A shallow protein surface that mixes proline rings, sulfur-containing side chains and carboxylates poses a double problem: a binder must cover the nonpolar parts without stranding polar groups that were well served by water. Glutaredoxin-1 from Salvator merianae presented such a site to a nanobody, spread over helix, strand and loop. Nothing was measured experimentally; all structures and binding effects were computational predictions.

The target sequence was: MAEQFVKSKLAPNKVVVFGKPGCPYCHKAMDLLNELRLKPGHMEYVDLTARSDTNEIQNYFQQTTGARTVPRIFIGEKCIGGYTDLESLYRSGELKSMLEKIGAL

The starting nanobody was: QVQLVESGGGLVQAGGSLRLSCAASGYTSSIYFMGWYRQAPGKERELVAGIVSRSGTTYYADSVKGRFTISRDNAKNTVYLQMNSLKPEDTAVYYCAAYSLDRGYRSYWGQGTQVTVSS

Residues were numbered sequentially along each chain, without an antibody numbering scheme. Every replacement was made in the binder, and each variant was built on and compared with the reference, the best design up to that point.

The first variant was Tyr32→Trp/Tyr105→Asn/Ser107→Ile. In CDR1, Tyr32 had rested on the target's Pro21. In CDR3, Tyr105 had hydrogen-bonded to target His27 and covered Met30 and Tyr45, while Ser107 grazed Asp31. The combination was predicted to reduce affinity. No reliable pose emerged; losing the ring at 105 was one plausible cause among the three changes.

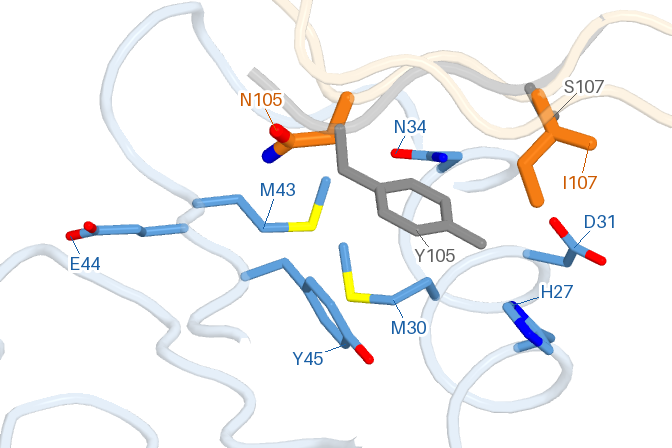
Tyr105→Asn/Ser107→Ile laid onto the earlier pose near target His27, Met30, Asp31 and Tyr45, with old side chains gray, new ones orange and target residues blue. These views use one predicted model apiece and draw its polar contacts as dashes; the text follows the consensus of the predictions, so the two can differ.

Tyr99→Val shrank a CDR3 residue that had packed against the target's His27. It made the modelled binder stickier and became the reference. Valine only brushed the histidine, but the pose shifted: binder Tyr32 gained a hydrogen bond to target Asp47, and binder Tyr37 one to the Gly22 backbone, although some other contacts lapsed. Removing bulk may have let the nanobody settle more favorably.

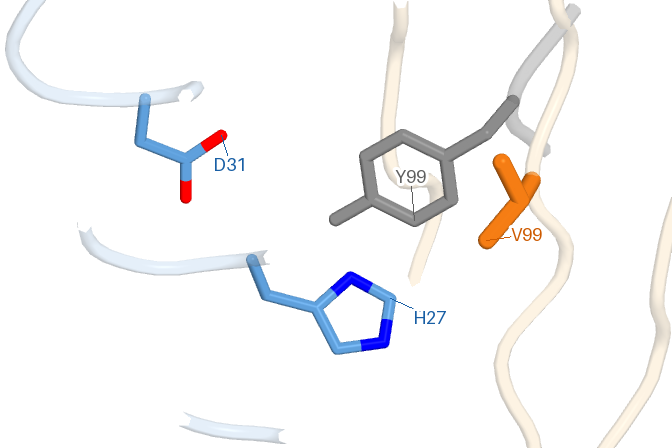
Tyr99→Val beside target His27 and Asp31.

Leu101→Val/Tyr105→Asn/Ser107→His altered three CDR3 residues. Leu101 had skimmed the target's Tyr45, Tyr105 had spanned His27, Met30 and Tyr45 with a backbone hydrogen bond to Asn34, and Ser107 had hydrogen-bonded to His27. Predicted binding fell far short of the reference. The pose was again uncertain, consistent with a need for a broad ring at 105, though asparagine was never tried alone.

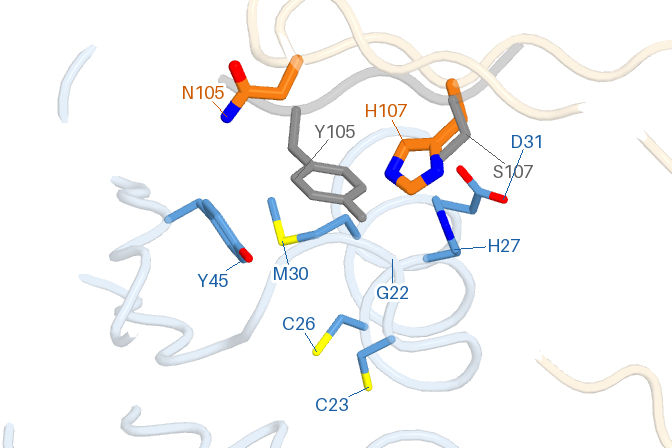
Tyr105→Asn/Ser107→His laid onto the earlier pose near target His27, Met30, Asp31 and Tyr45.

In Val99→Ile/Ser107→Arg, both original residues had met the target's His27, valine glancingly and serine through a hydrogen bond. For predicted binding the pair was highly beneficial, and both were carried forward. Ile99 packed on His27, while Arg107 lay against it, hydrogen-bonded to it and formed a salt bridge with target Asp31. Binder Tyr32 also gained a hydrogen bond to target Tyr45. Fuller packing and charge pairing could both have contributed.

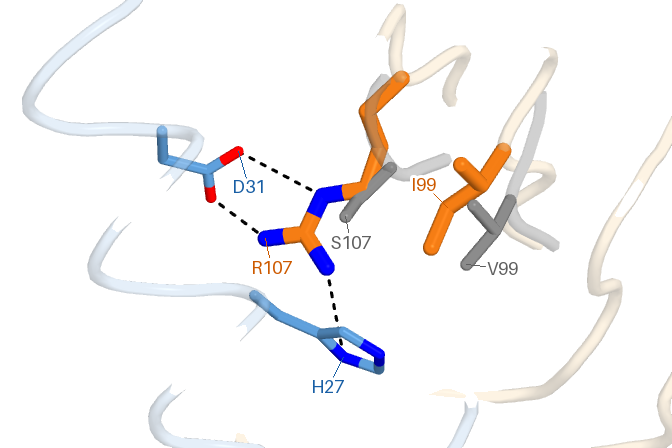
Val99→Ile/Ser107→Arg with target His27 and Asp31.

Tyr32→Gln/Phe33→Ile/Tyr59→Leu removed three rings that surrounded the target's Pro21. Tyr32 had also bonded to target Tyr45 and Asp47, Phe33 had touched Gly22 and His27, and Tyr59, in CDR2, had touched Gly22. The variant was expected to bind far less strongly. It had no dependable pose. Aromatic faces stack well on proline, and their joint loss probably left that loop poorly held.

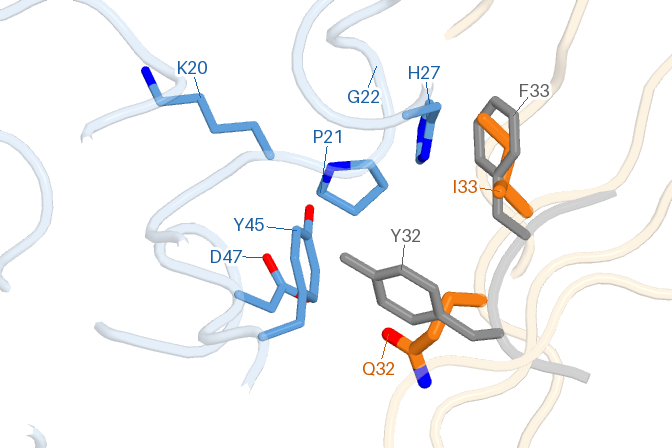
Tyr32→Gln/Phe33→Ile near target Pro21, Gly22, His27, Tyr45 and Asp47.

Ile99→Val trimmed one carbon from a side chain packed on the target's His27. It was classed as strongly affinity-reducing in the prediction. Valine made no persistent contact, and binder Tyr32 lost its hold on target Tyr45. In this setting the extra carbon apparently supported the surrounding interface.

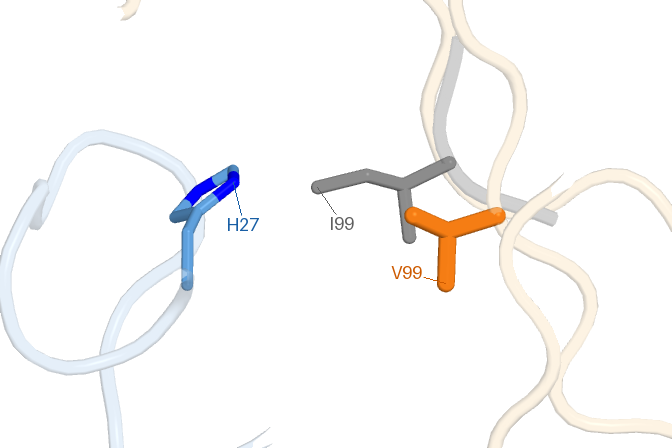
Ile99→Val beside target His27.

Arg54→Ile/Tyr59→Val changed CDR2, where Arg54 had lacked a lasting contact and Tyr59 had covered the target's Pro21 and Gly22. The modelled binder became much less sticky. Val59 still reached both residues and Ile54 remained unengaged, but binder Tyr32 and Phe33 lost contacts. The smaller residue at 59 may have loosened its neighbors, although an effect of Ile54 could not be excluded.

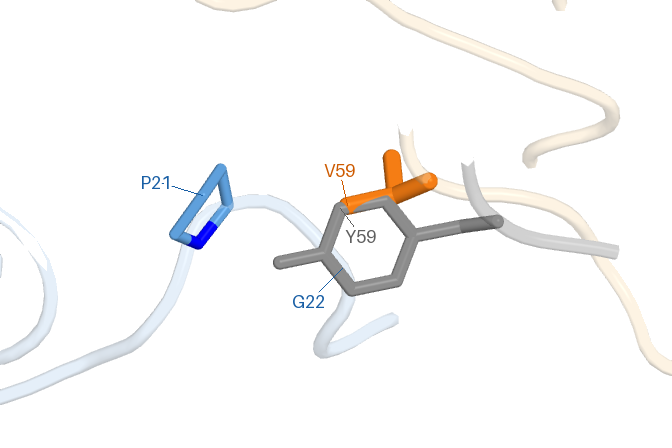
Tyr59→Val against target Pro21 and Gly22.

Ile99→Val/Tyr105→Trp replaced an isoleucine on the target's His27 and a tyrosine on its Met30 and Tyr45. Predicted binding outperformed the reference, and this variant took its place. Val99 hardly met His27, but Trp105 covered His27, Met30 and Tyr45 and hydrogen-bonded to target Asp31. Since valine alone had been harmful, the gain pointed to the indole, whose wider face may have taken over the packing on the histidine.

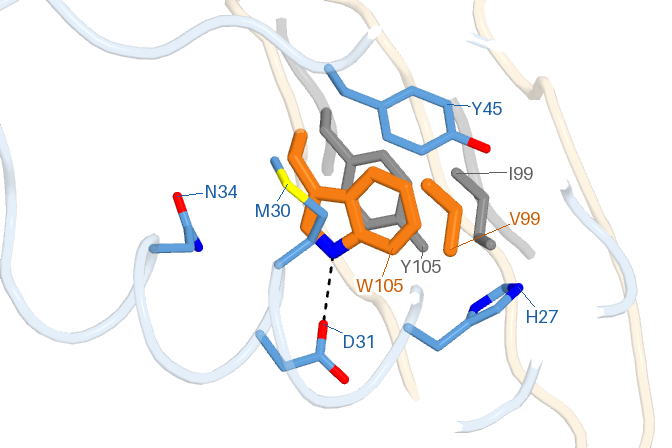
Ile99→Val/Tyr105→Trp among target His27, Met30, Asp31, Asn34 and Tyr45.

Arg54→Ile/Arg107→Ser removed two arginines, the first unengaged and the second bonded to the target's His27 and Asp31. The pair was severely detrimental to computed binding. Neither new residue held a contact, and the pose moved. Loss of the salt bridge was the readiest explanation, though Ile54 again confounded it.

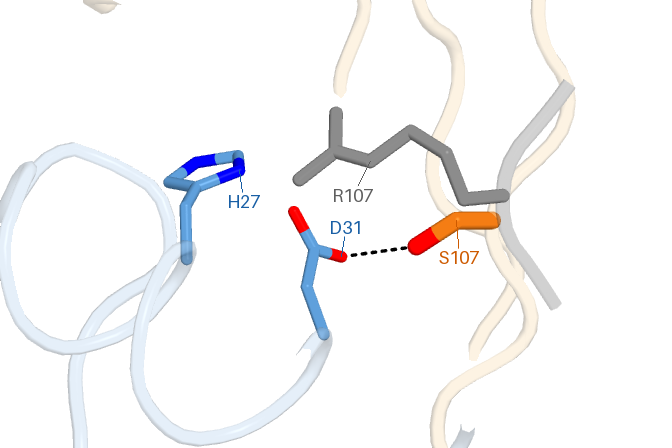
Arg107→Ser near target His27 and Asp31.

Arg54→Ile/Tyr59→Gln paired the same exchange of the unengaged arginine with replacement of the ring on the target's Pro21 and Gly22. This variant was expected to bind much more weakly. Gln59 touched Gly22 and hydrogen-bonded to its backbone but left Pro21. A polar bond may have been poor compensation for ring packing, unless the fault lay with Ile54.

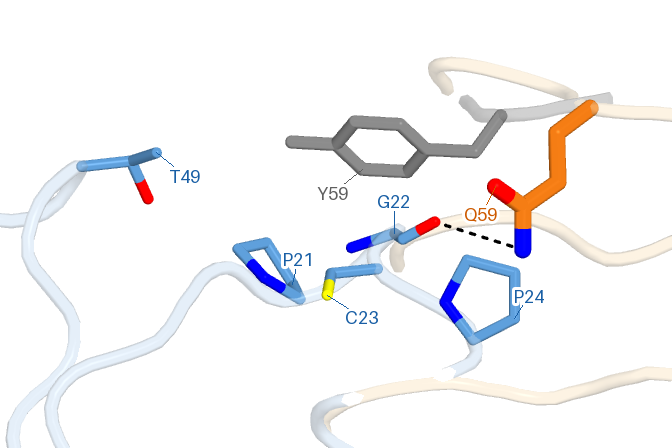
Tyr59→Gln near target Pro21, Gly22 and Pro24.

Tyr32→Phe deleted the hydroxyl from a residue that had packed on the target's Pro21, Tyr45 and Asp47 and hydrogen-bonded to the latter two. The prediction marked it as sharply affinity-reducing. Phenylalanine stayed on Pro21 and Tyr45 but made neither bond, suggesting that this pose depended on the hydroxyl.

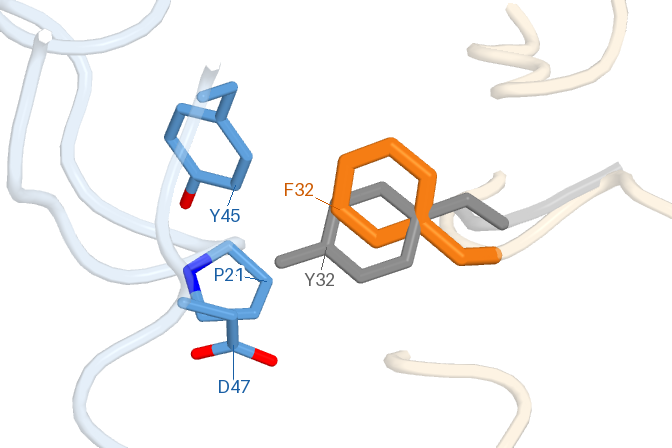
Tyr32→Phe with target Pro21, Tyr45 and Asp47.

Trp105→Tyr/Arg107→Glu changed two residues that had each engaged the target's His27 and Asp31, with Trp105 also covering Met30 and Tyr45. The binder was rendered far less sticky in the model. No trustworthy pose was found. Glutamate would have set a negative charge beside Asp31, and repulsion plausibly compounded the reduction in ring size.

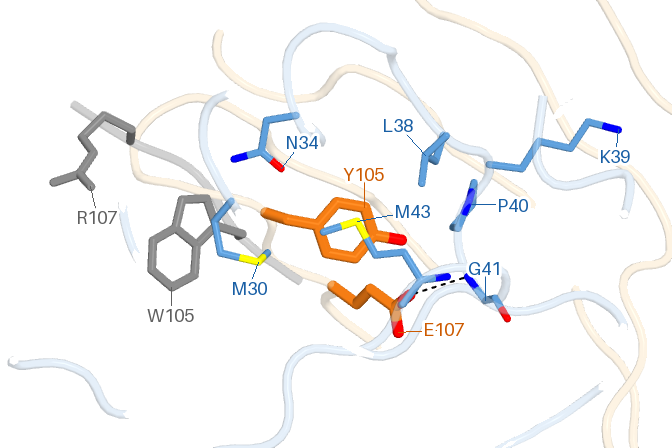
Trp105→Tyr/Arg107→Glu with target Met30, Asn34, Leu38 and Met43.

Val99→Ile/Arg107→Pro replaced a valine at the fringe of the target's His27 and the arginine bonded to His27 and Asp31. Computed binding greatly underperformed the reference. The pose could not be assigned with confidence. Isoleucine had served well earlier, so suspicion fell on proline, which offered no charge and could have distorted CDR3.

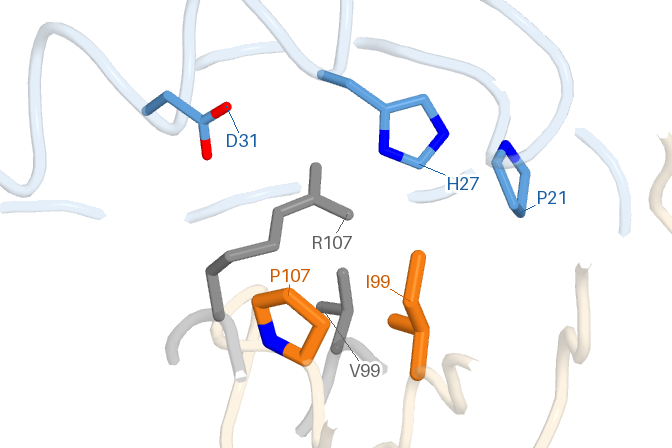
Val99→Ile/Arg107→Pro near target Pro21, His27 and Asp31.

Tyr32→Phe/Tyr59→Phe removed hydroxyls from the ring bonded to the target's Tyr45 and Asp47 and from the ring on its Pro21 and Gly22. The combination was very detrimental to predicted binding. Phe32 kept its packing without the hydrogen bonds, and Phe59 lay on target Gly22 and Pro24. Phe32 alone had already been costly, so little could be concluded about Phe59.

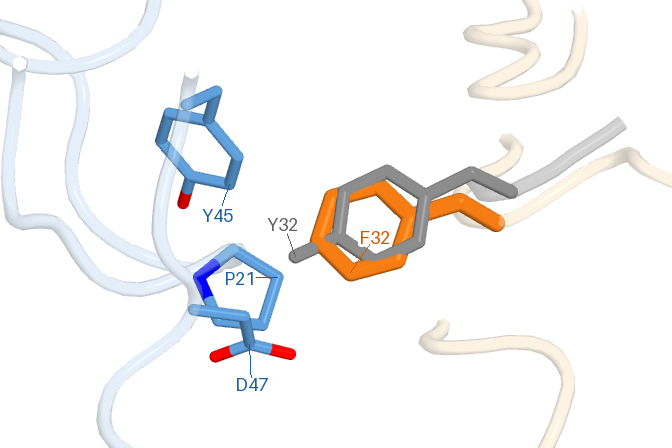
Tyr32→Phe beside target Pro21, Tyr45 and Asp47.

Arg106→Ser shortened a CDR3 residue that had only grazed the target's Asn34. The variant was expected to bind about as strongly as the reference, which was retained. Serine made no regular contact, and the position appeared to contribute little.

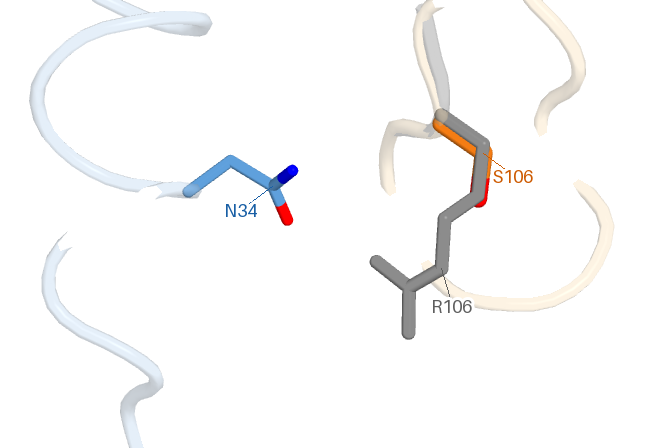
Arg106→Ser near target Asn34.

Trp105→Tyr/Arg107→Lys made conservative changes to the indole over the target's His27, Met30 and Tyr45 and the arginine bonded to His27 and Asp31. They were predicted to be strongly affinity-reducing. Lys107 kept the salt bridge, and Tyr105 lay on target Met30, Met43 and Tyr45, but neither engaged His27. Binder Tyr32 also lost contacts. Preserving charge and aromaticity was apparently insufficient without the reach of the original pair.

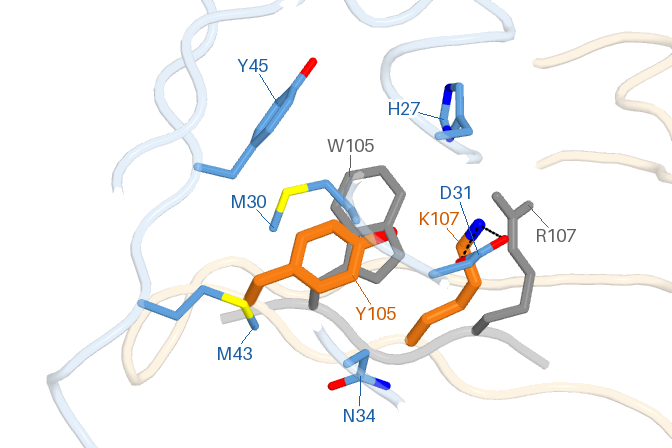
Trp105→Tyr/Arg107→Lys among target His27, Met30, Asp31, Met43 and Tyr45.

In Tyr32→Glu/Phe33→Trp/Arg106→Tyr, Tyr32 had engaged the target's Pro21, Tyr45 and Asp47, Phe33 had packed on Pro21 and His27, and Arg106 had brushed Asn34. The modelled binder became stickier, and all three replacements were kept. Glu32 scarcely met Pro21 and Tyr106 had no stable partner, but Trp33 retained the packing and added a hydrogen bond to the Pro21 backbone. The pose shifted, bringing binder Leu101 onto target Tyr45 and Asp47, and binder Tyr59 onto Pro24. This rearrangement may have made the tyrosine at 32 dispensable, though no single replacement could be credited.

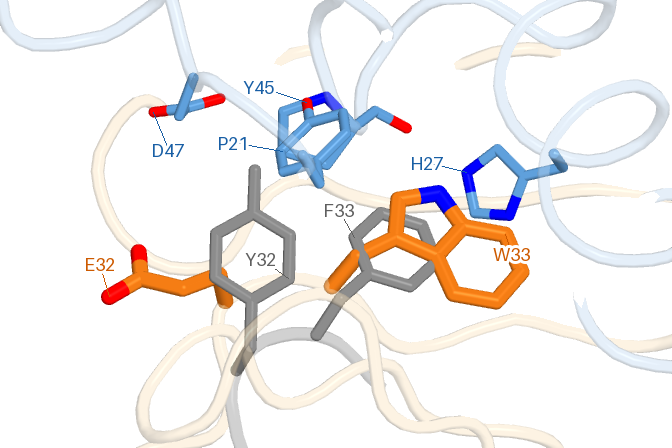
Tyr32→Glu/Phe33→Trp near target Pro21, His27, Tyr45 and Asp47.

Trp33→Val/Leu101→Phe/Arg107→Thr replaced the indole on the target's Pro21 and His27, the leucine on Pro21, Tyr45 and Asp47, and the arginine bonded to His27 and Asp31. Predicted binding underperformed the reference. Val33 and Phe101 kept the same packing partners, but the backbone hydrogen bond vanished and Thr107 merely brushed Asp31. The missing polar bonds may have mattered, as may binder Trp105's withdrawal from target Pro21 and Cys26.

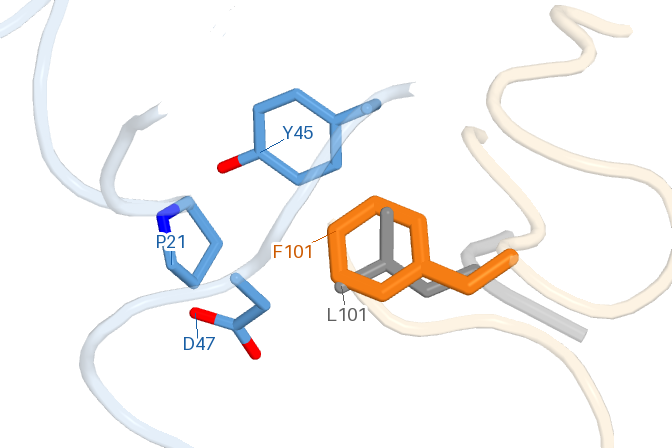
Leu101→Phe against target Pro21, Tyr45 and Asp47.

Arg54→Trp/Tyr59→Phe changed an arginine that had grazed the target's Ala50 and a tyrosine resting on its Pro24. The pair was highly detrimental to computed binding. Trp54 packed on target Thr49 and Phe59 stayed on Pro24, so the contacts did not explain the decline.

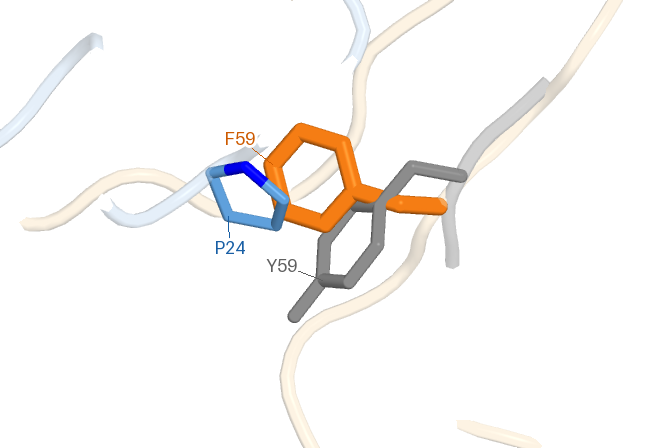
Tyr59→Phe against target Pro24.

The best design overall was therefore the Tyr32→Glu/Phe33→Trp/Arg106→Tyr variant, which also carried Val99, Trp105 and Arg107. It had a confidently modelled interface and was predicted to bind far better than the starting nanobody.

Its sequence was: QVQLVESGGGLVQAGGSLRLSCAASGYTSSIEWMGWYRQAPGKERELVAGIVSRSGTTYYADSVKGRFTISRDNAKNTVYLQMNSLKPEDTAVYYCAAVSLDRGWYRYWGQGTQVTVSS

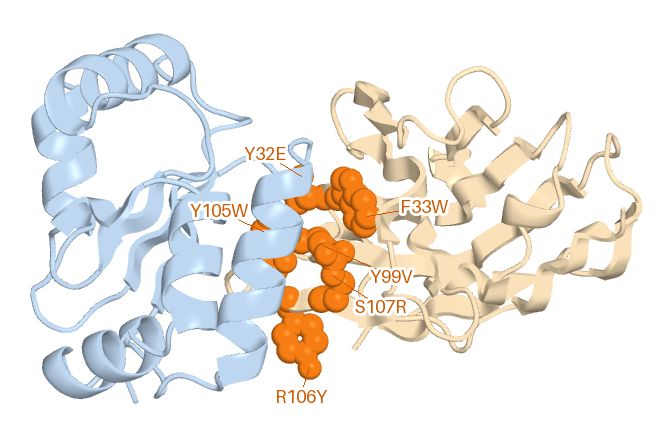
The final complex, with the target pale blue, the binder pale orange and side chains that differ from the start as orange spheres.

The predictions favored broad rings over the target's nonpolar surface, anchored by well-placed polar bonds. Binder position 105 suited tryptophan, spanning target Pro21, Cys26, His27, Met30 and Tyr45. The best design also used tryptophan at 33, to cover Pro21 and His27 and bond to the proline's backbone, and arginine at 107, to engage His27 and Asp31 together. Leucine at 101 covered target Tyr45 and Asp47, while binder Tyr59 and framework Leu47 rested on Pro24.

Other preferences depended on context. Position 99 favored a compact branched side chain, with valine sufficient once Trp105 was present, and position 32 needed its hydroxyl in the pose where it bonded to target Tyr45 and Asp47. Position 106 was permissive. The predictions argued against variants that shrank the rings at 33 or 105, gave up the arginine at 107, or altered Arg54 and Tyr59, although these changes always came in combinations that left their separate costs uncertain.